User: The target is the HPr-like protein Crh from Priestia.

Target sequence: MLIKRIMVQLPGGLQARHTALFVHKAFSFKSNILLAKDGKSANAKYIMKVMELAVKEGDEITLLTGGIDEHAAVRTLEEFLLTKHR

Starting nanobody, numbered sequentially along its chain: EVQLLESGGGEVQPGGSLRLSCAASGFTLSTSITSWYRQAPGKQREWVSYIVQDGTTMYAESVKGRFTISRDNAKNTLYLQMSSLRAEDTAVYYCAKYVLTPSLTLVTESDAVWGQGTLVTVKP

Structure prediction before any mutation:
Amino acid sequence: MLIKRIMVQLPGGLQARHTALFVHKAFSFKSNILLAKDGKSANAKYIMKVMELAVKEGDEITLLTGGIDEHAAVRTLEEFLLTKHR
Amino acid sequence: EVQLLESGGGEVQPGGSLRLSCAASGFTLSTSITSWYRQAPGKQREWVSYIVQDGTTMYAESVKGRFTISRDNAKNTLYLQMSSLRAEDTAVYYCAKYVLTPSLTLVTESDAVWGQGTLVTVKP
């Protein structure tokens, strides 16, 4: 299991379209993936729960990954959240 | 001082149930990320389940639907309810608390505080 703290650099954060892209990427992994902010968490594979976190640019969030592809999952999702374009 | 003490292991028949306990001291369970791991003879330690601060739980696919992680905040005790036990569930079970510091952006099982373990044996 991995725990990674990330400062979100994605412009607009996880707005509706970015949330859909994030959740789509999360679905490509076999690992369980949890996204946490301010003591609340959401399964990263469920778009409505991720939207409820209202992740914004500049927020600190935590990714928790557990499974056979946990390292690839954390890398891919972190890269998405650290993207300064789009 | 952070300490974790597992108990409740033992022998059980296939299809049986056990509840493991992890008594925690030196920290508060409800403000921490805690988990269960297991290590079968000759195998690497593998993640079983975790519970996070808001009570959200996650499970390894091999135990999903059979195991339930929970906590009693008043007793500062973590639990693993195991049911429909199989021979492949035979292992030493450990509880773990992750050390989260502002300077650590990536935390792995090498950054955890571990209990001593409790042995679960599912008879053939």

Expert: Structures and binding changes here are computed, not measured, and reflect how a structure prediction model rates each variant's interface.

User: What do L100I and T101P do in the binder's CDR3?

Expert: Leu100 touches target Ile3, and Thr101's backbone hydrogen-bonds to target Arg5. The mutant scores about level with the parent sequence, which stays. Ile100 adds contact with Arg5 and Pro101 preserves the bond, suggesting both substitutions fit.

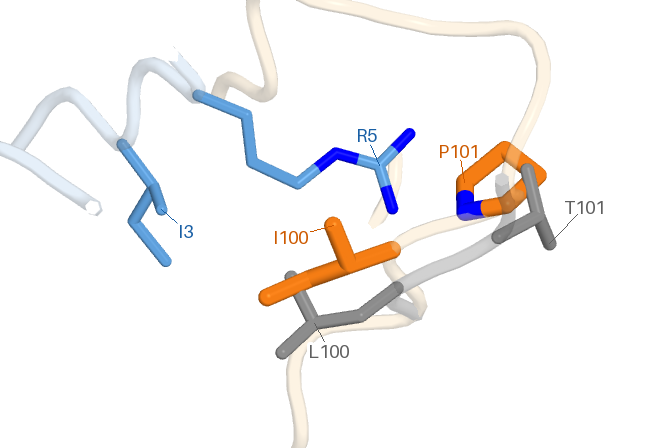
L100I and T101P beside target Ile3 and Arg5, with old side chains gray, new ones orange and target residues blue. These views use one predicted model apiece and draw its polar contacts as dashes; the text follows the consensus of the predictions, so the two can differ.

User: What about L104Y, in the same loop?

Expert: Leu104 makes only a backbone hydrogen bond to target Arg5. Computed binding goes up, and the mutation is kept. Tyr104 lies against target Arg5, Ile6, Met7 and Glu60, hydrogen-bonding to Glu60 and, through its backbone, Lys4. A ring with a polar tip probably suits this mixed surface.

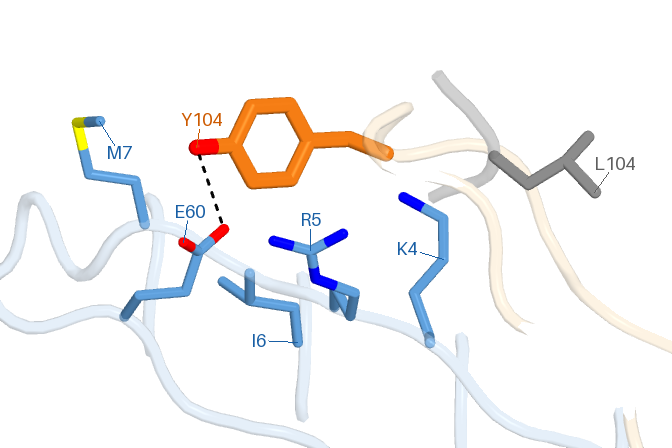
L104Y with target Lys4, Arg5, Ile6, Met7 and Glu60, the old binder overlaid on the new pose.

User: And Y50M with T101R?

Expert: Tyr50, in CDR2, rests on target Met1, Leu34 and Leu64, while Thr101's backbone bonds to target Arg5. This mutant scores above the parent sequence and replaces it. Met50 touches Met1 and Leu64, and Arg101 retains the bond. Flexible methionine may fit the hydrophobic patch better, though either mutation could be responsible.

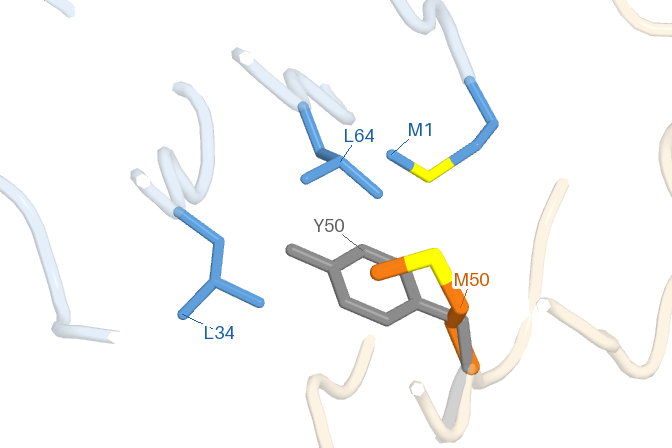
Y50M among target Met1, Leu34 and Leu64.

User: How do I33V and S103R fare?

Expert: Ile33, in CDR1, contacts target Ile3 and Leu64; Ser103, in CDR3, only grazes target Arg5. Computed binding goes up, so both carry forward. Val33 keeps the same partners, while Arg103 lies along target Arg5 and Ile6 and forms a salt bridge with Glu60. Binder Tyr104 now pairs backbones with Arg5. The charge pairing is a plausible cause, though not isolated here.

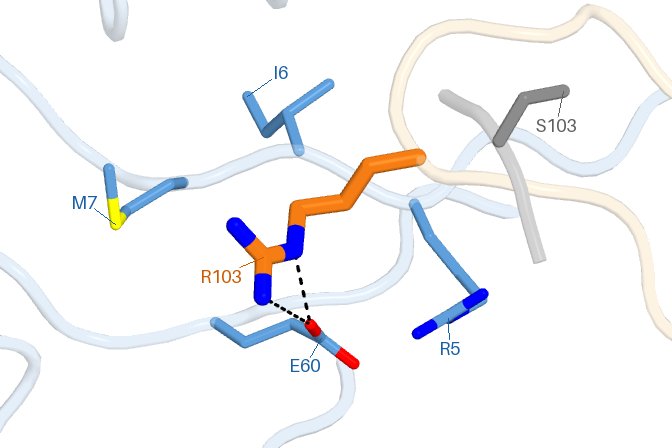
S103R with target Arg5, Ile6, Met7 and Glu60.

User: What happens with Y104V?

Expert: Tyr104 touches target Ile6 and Leu82 and bonds to the backbones of Arg5 and Met7. The mutant scores below the parent sequence and is dropped. Val104 has only a backbone bond to Arg5, and binder Arg103 loses its salt bridge. Valine seems too small to hold this arrangement.

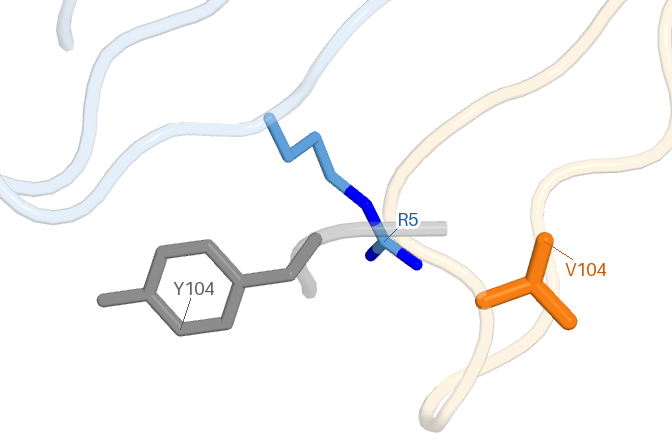
Y104V near target Arg5, the old binder overlaid on the new pose.

User: And R103S alone?

Expert: Arg103 contacts target Arg5, Ile6 and Glu60. With serine, computed binding goes down, so arginine stays. The salt bridge disappears, as do binder Tyr104's bonds to target Arg5 and Met7. This supports crediting Arg103 for the earlier gain.

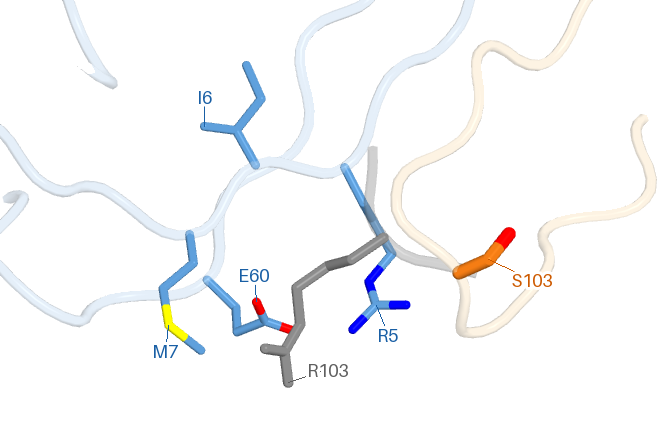
R103S with target Arg5, Ile6, Met7 and Glu60.

User: What about D54Q with T108Y?

Expert: Asp54, in CDR2, touches target Lys40 and hydrogen-bonds to Ser41; Thr108, in CDR3, rests on target Leu2. The mutant scores far below the parent sequence and is discarded. No reliable pose emerges, so contacts cannot explain the drop or assign it to either mutation.

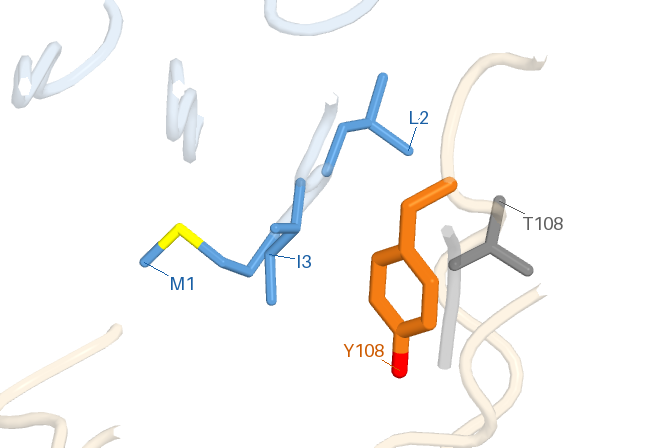
T108Y beside target Met1, Leu2 and Ile3.

User: M50Y with L106I?

Expert: Met50 sits on target Met1, Leu34 and Leu64, and CDR3's Leu106 on target Leu2 and Lys4. Computed binding goes down sharply, and neither is kept. Tyr50 has the same partners, while Ile106 loses Lys4. Ring bulk or isoleucine's branching may fit poorly, but the contacts hardly explain so large a fall.

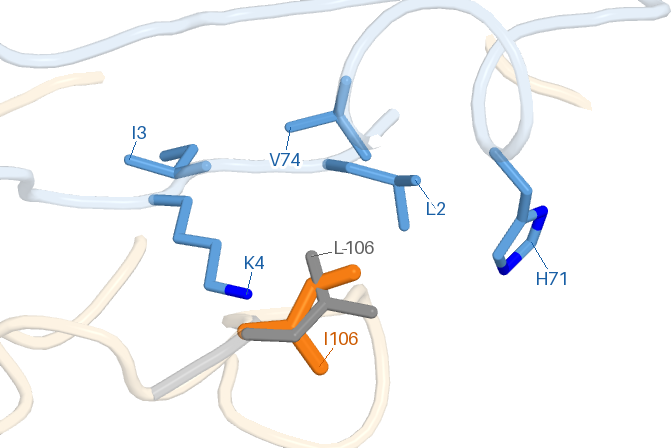
L106I with target Leu2, Ile3, Lys4, His71 and Val74.

User: What does R103K do?

Expert: Arg103 lies against target Arg5 and Ile6 and pairs with Glu60. Lysine scores below arginine, which remains. Lys103 keeps the salt bridge but loses Ile6, and binder Tyr104 loses its bonds to the target backbone. Charge alone appears insufficient; arginine's longer reach and flat tip probably matter too.

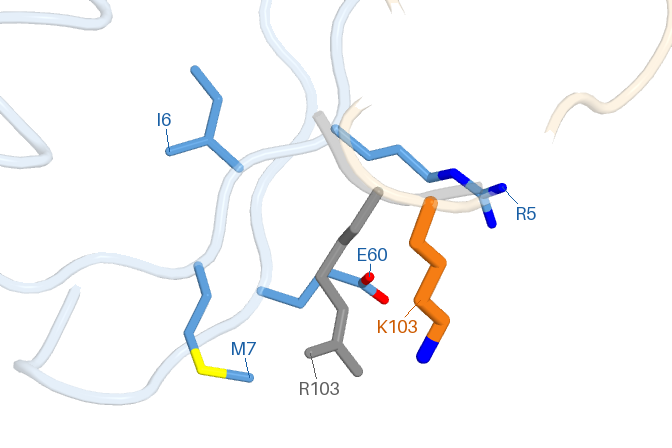
R103K with target Arg5, Ile6, Met7 and Glu60.

User: And M50Y together with Y104V?

Expert: Met50 covers target Met1, Leu34 and Leu64, while Tyr104 engages target Arg5, Ile6, Met7 and Leu82. The pair scores far below the parent sequence, which stands. Tyr50 keeps those hydrophobic partners, Val104 scarcely reaches Arg5, and binder Arg103's salt bridge breaks. The fall exceeds that of Y104V alone, suggesting methionine fits position 50 better than tyrosine.

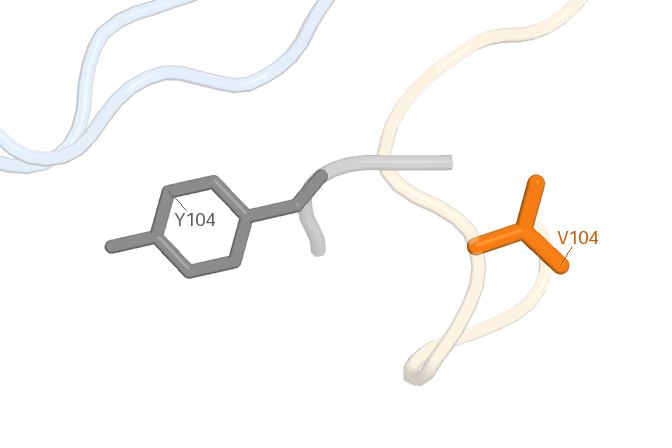
Y104V, the old binder overlaid on the new pose, with no target residue near enough to draw.

User: How about R103N and T108L?

Expert: Arg103 meets target Arg5, Ile6 and Glu60, and Thr108 meets target Leu2. Computed binding goes down steeply, so both are set aside. The pose is too uncertain to read. Neutral asparagine cannot form the salt bridge, which may contribute, but Leu108's share is unknown.

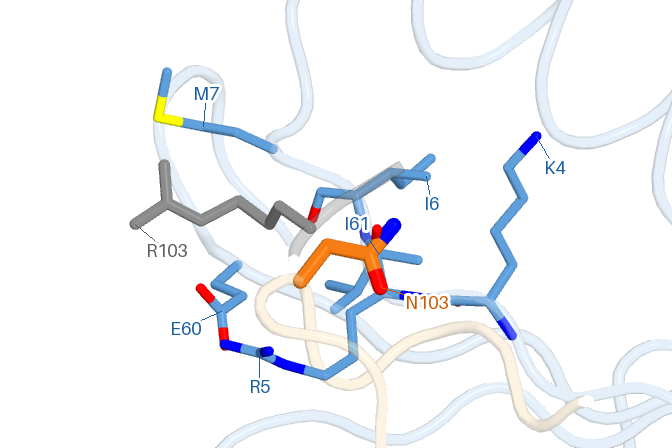
R103N overlaid on the earlier pose, with target Lys4, Arg5, Ile6, Met7, Glu60 and Ile61.

User: What about D54T?

Expert: Asp54 touches target Lys40 and hydrogen-bonds to Ser41, including its backbone. This mutant scores far below the parent sequence and is dropped. Thr54 touches only target Gly39. Losing the Ser41 bonds, and perhaps a negative charge near Lys40, is the likely cost.

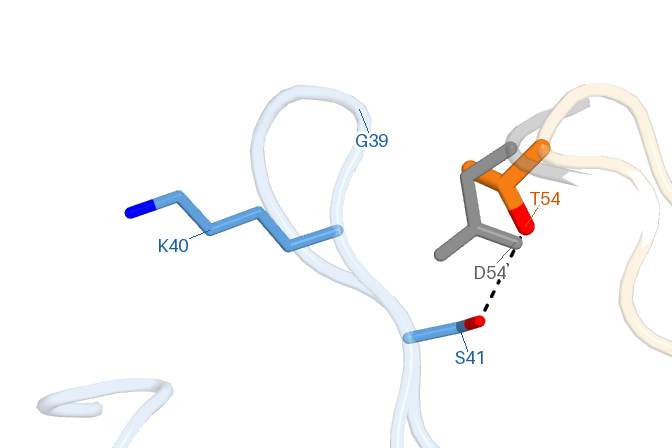
D54T beside target Gly39, Lys40 and Ser41.

User: T56V with R103E?

Expert: Thr56, in CDR2, touches target Leu34 and bonds to Ser41; Arg103 contacts target Arg5, Ile6 and Glu60. Computed binding goes down, leaving the parent sequence in place. Val56 keeps Leu34 but lacks a hydroxyl for Ser41, and Glu103 merely brushes Arg5. Repulsion from Glu60 and the missing bond could both contribute.

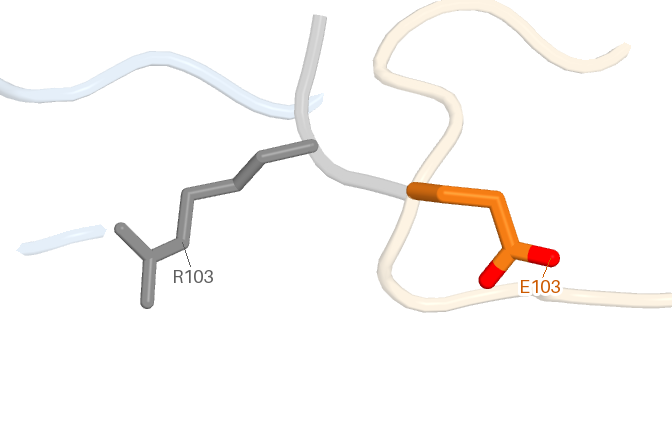
R103E, the old binder overlaid on the new pose, with no target residue near enough to draw.

User: And M50K with T108L?

Expert: Met50 lies on target Met1, Leu34 and Leu64, and Thr108 on target Leu2. The mutant scores far below the parent sequence and is discarded. It has no dependable pose, so its contacts are unknown. A charge on that hydrophobic patch is probably costly, though Leu108 could also be responsible.

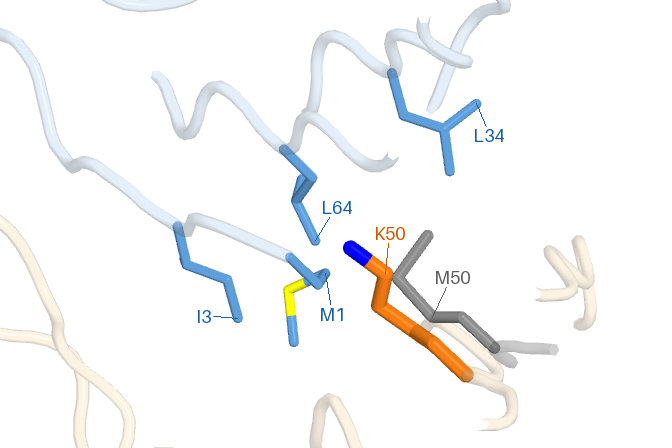
M50K among target Met1, Ile3, Leu34 and Leu64.

User: What does V33I do alone?

Expert: Val33 rests against target Ile3 and Leu64. Computed binding is essentially unchanged, and valine stays. Ile33 touches the same pair, so this patch apparently accepts either branched side chain.

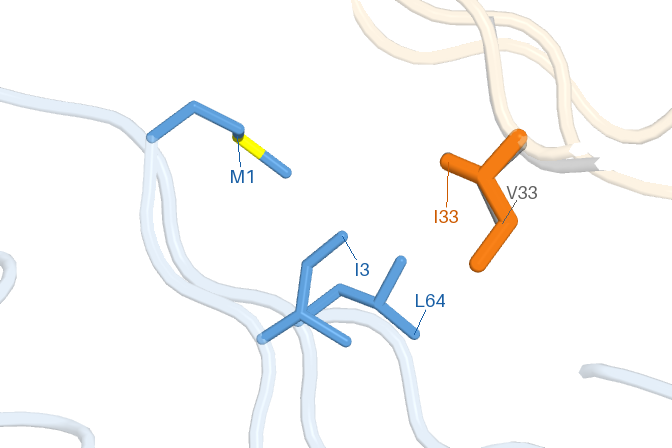
V33I beside target Met1, Ile3 and Leu64.

User: And V33I with L100D?

Expert: Val33 contacts target Ile3 and Leu64, and Leu100 leans on target Arg5. The pair scores about even with the parent sequence, which is retained. Ile33 keeps both partners, while Asp100 makes no lasting contact, suggesting that side chain 100 contributes little.

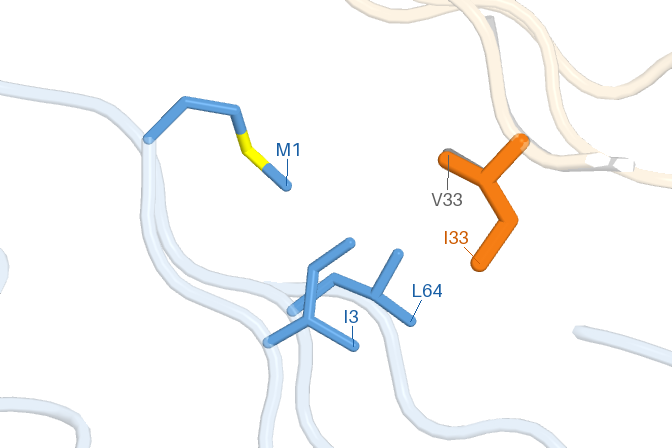
V33I in the double mutant, with target Met1, Ile3 and Leu64.

User: What about L100I with R103G?

Expert: Leu100 touches target Arg5, and Arg103 engages target Arg5, Ile6 and Glu60. Computed binding goes down, and neither is kept. Ile100 still meets Arg5, but Gly103 hardly does, and binder Tyr104 loses its bonds to the target backbone. Removing arginine is the likelier cause, given the other mutants at 103.

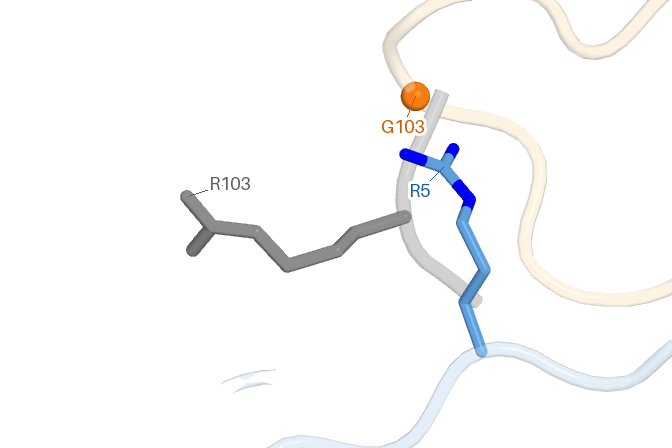
R103G near target Arg5, the old binder overlaid on the new pose.

User: Which design is best overall?

Expert: The one carrying I33V, Y50M, T101R, S103R and L104Y scores far above the start, with a confidently predicted interface.

Final sequence: EVQLLESGGGEVQPGGSLRLSCAASGFTLSTSVTSWYRQAPGKQREWVSMIVQDGTTMYAESVKGRFTISRDNAKNTLYLQMSSLRAEDTAVYYCAKYVLRPRYTLVTESDAVWGQGTLVTVKP

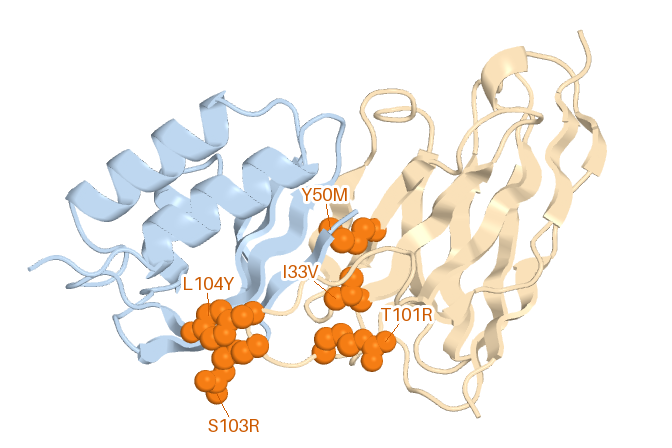
The final complex, target pale blue and binder pale orange, with side chains that differ from the start as orange spheres.

User: What does this target want from a binder?

Expert: The predictions favor a CDR3 that pairs backbones with the target strand at Ile3 and Arg5. There, binder position 103 does best as arginine, reaching target Glu60, and 104 as tyrosine, against target Ile6 and Leu82. In CDR2 they favor flexible, hydrophobic Met50 on target Met1, Leu34 and Leu64, and Asp54 bonding to target Ser41, possibly helped by binder Thr56. Binder position 33 accepts valine or isoleucine, and 100 appears tolerant.

They argue against replacing Arg103, even with lysine, shrinking Tyr104, or giving up Asp54's hydrogen bonds. A ring or charge at 50, isoleucine at 106 and larger residues at 108 also look unfavorable, though that evidence comes only from double mutants.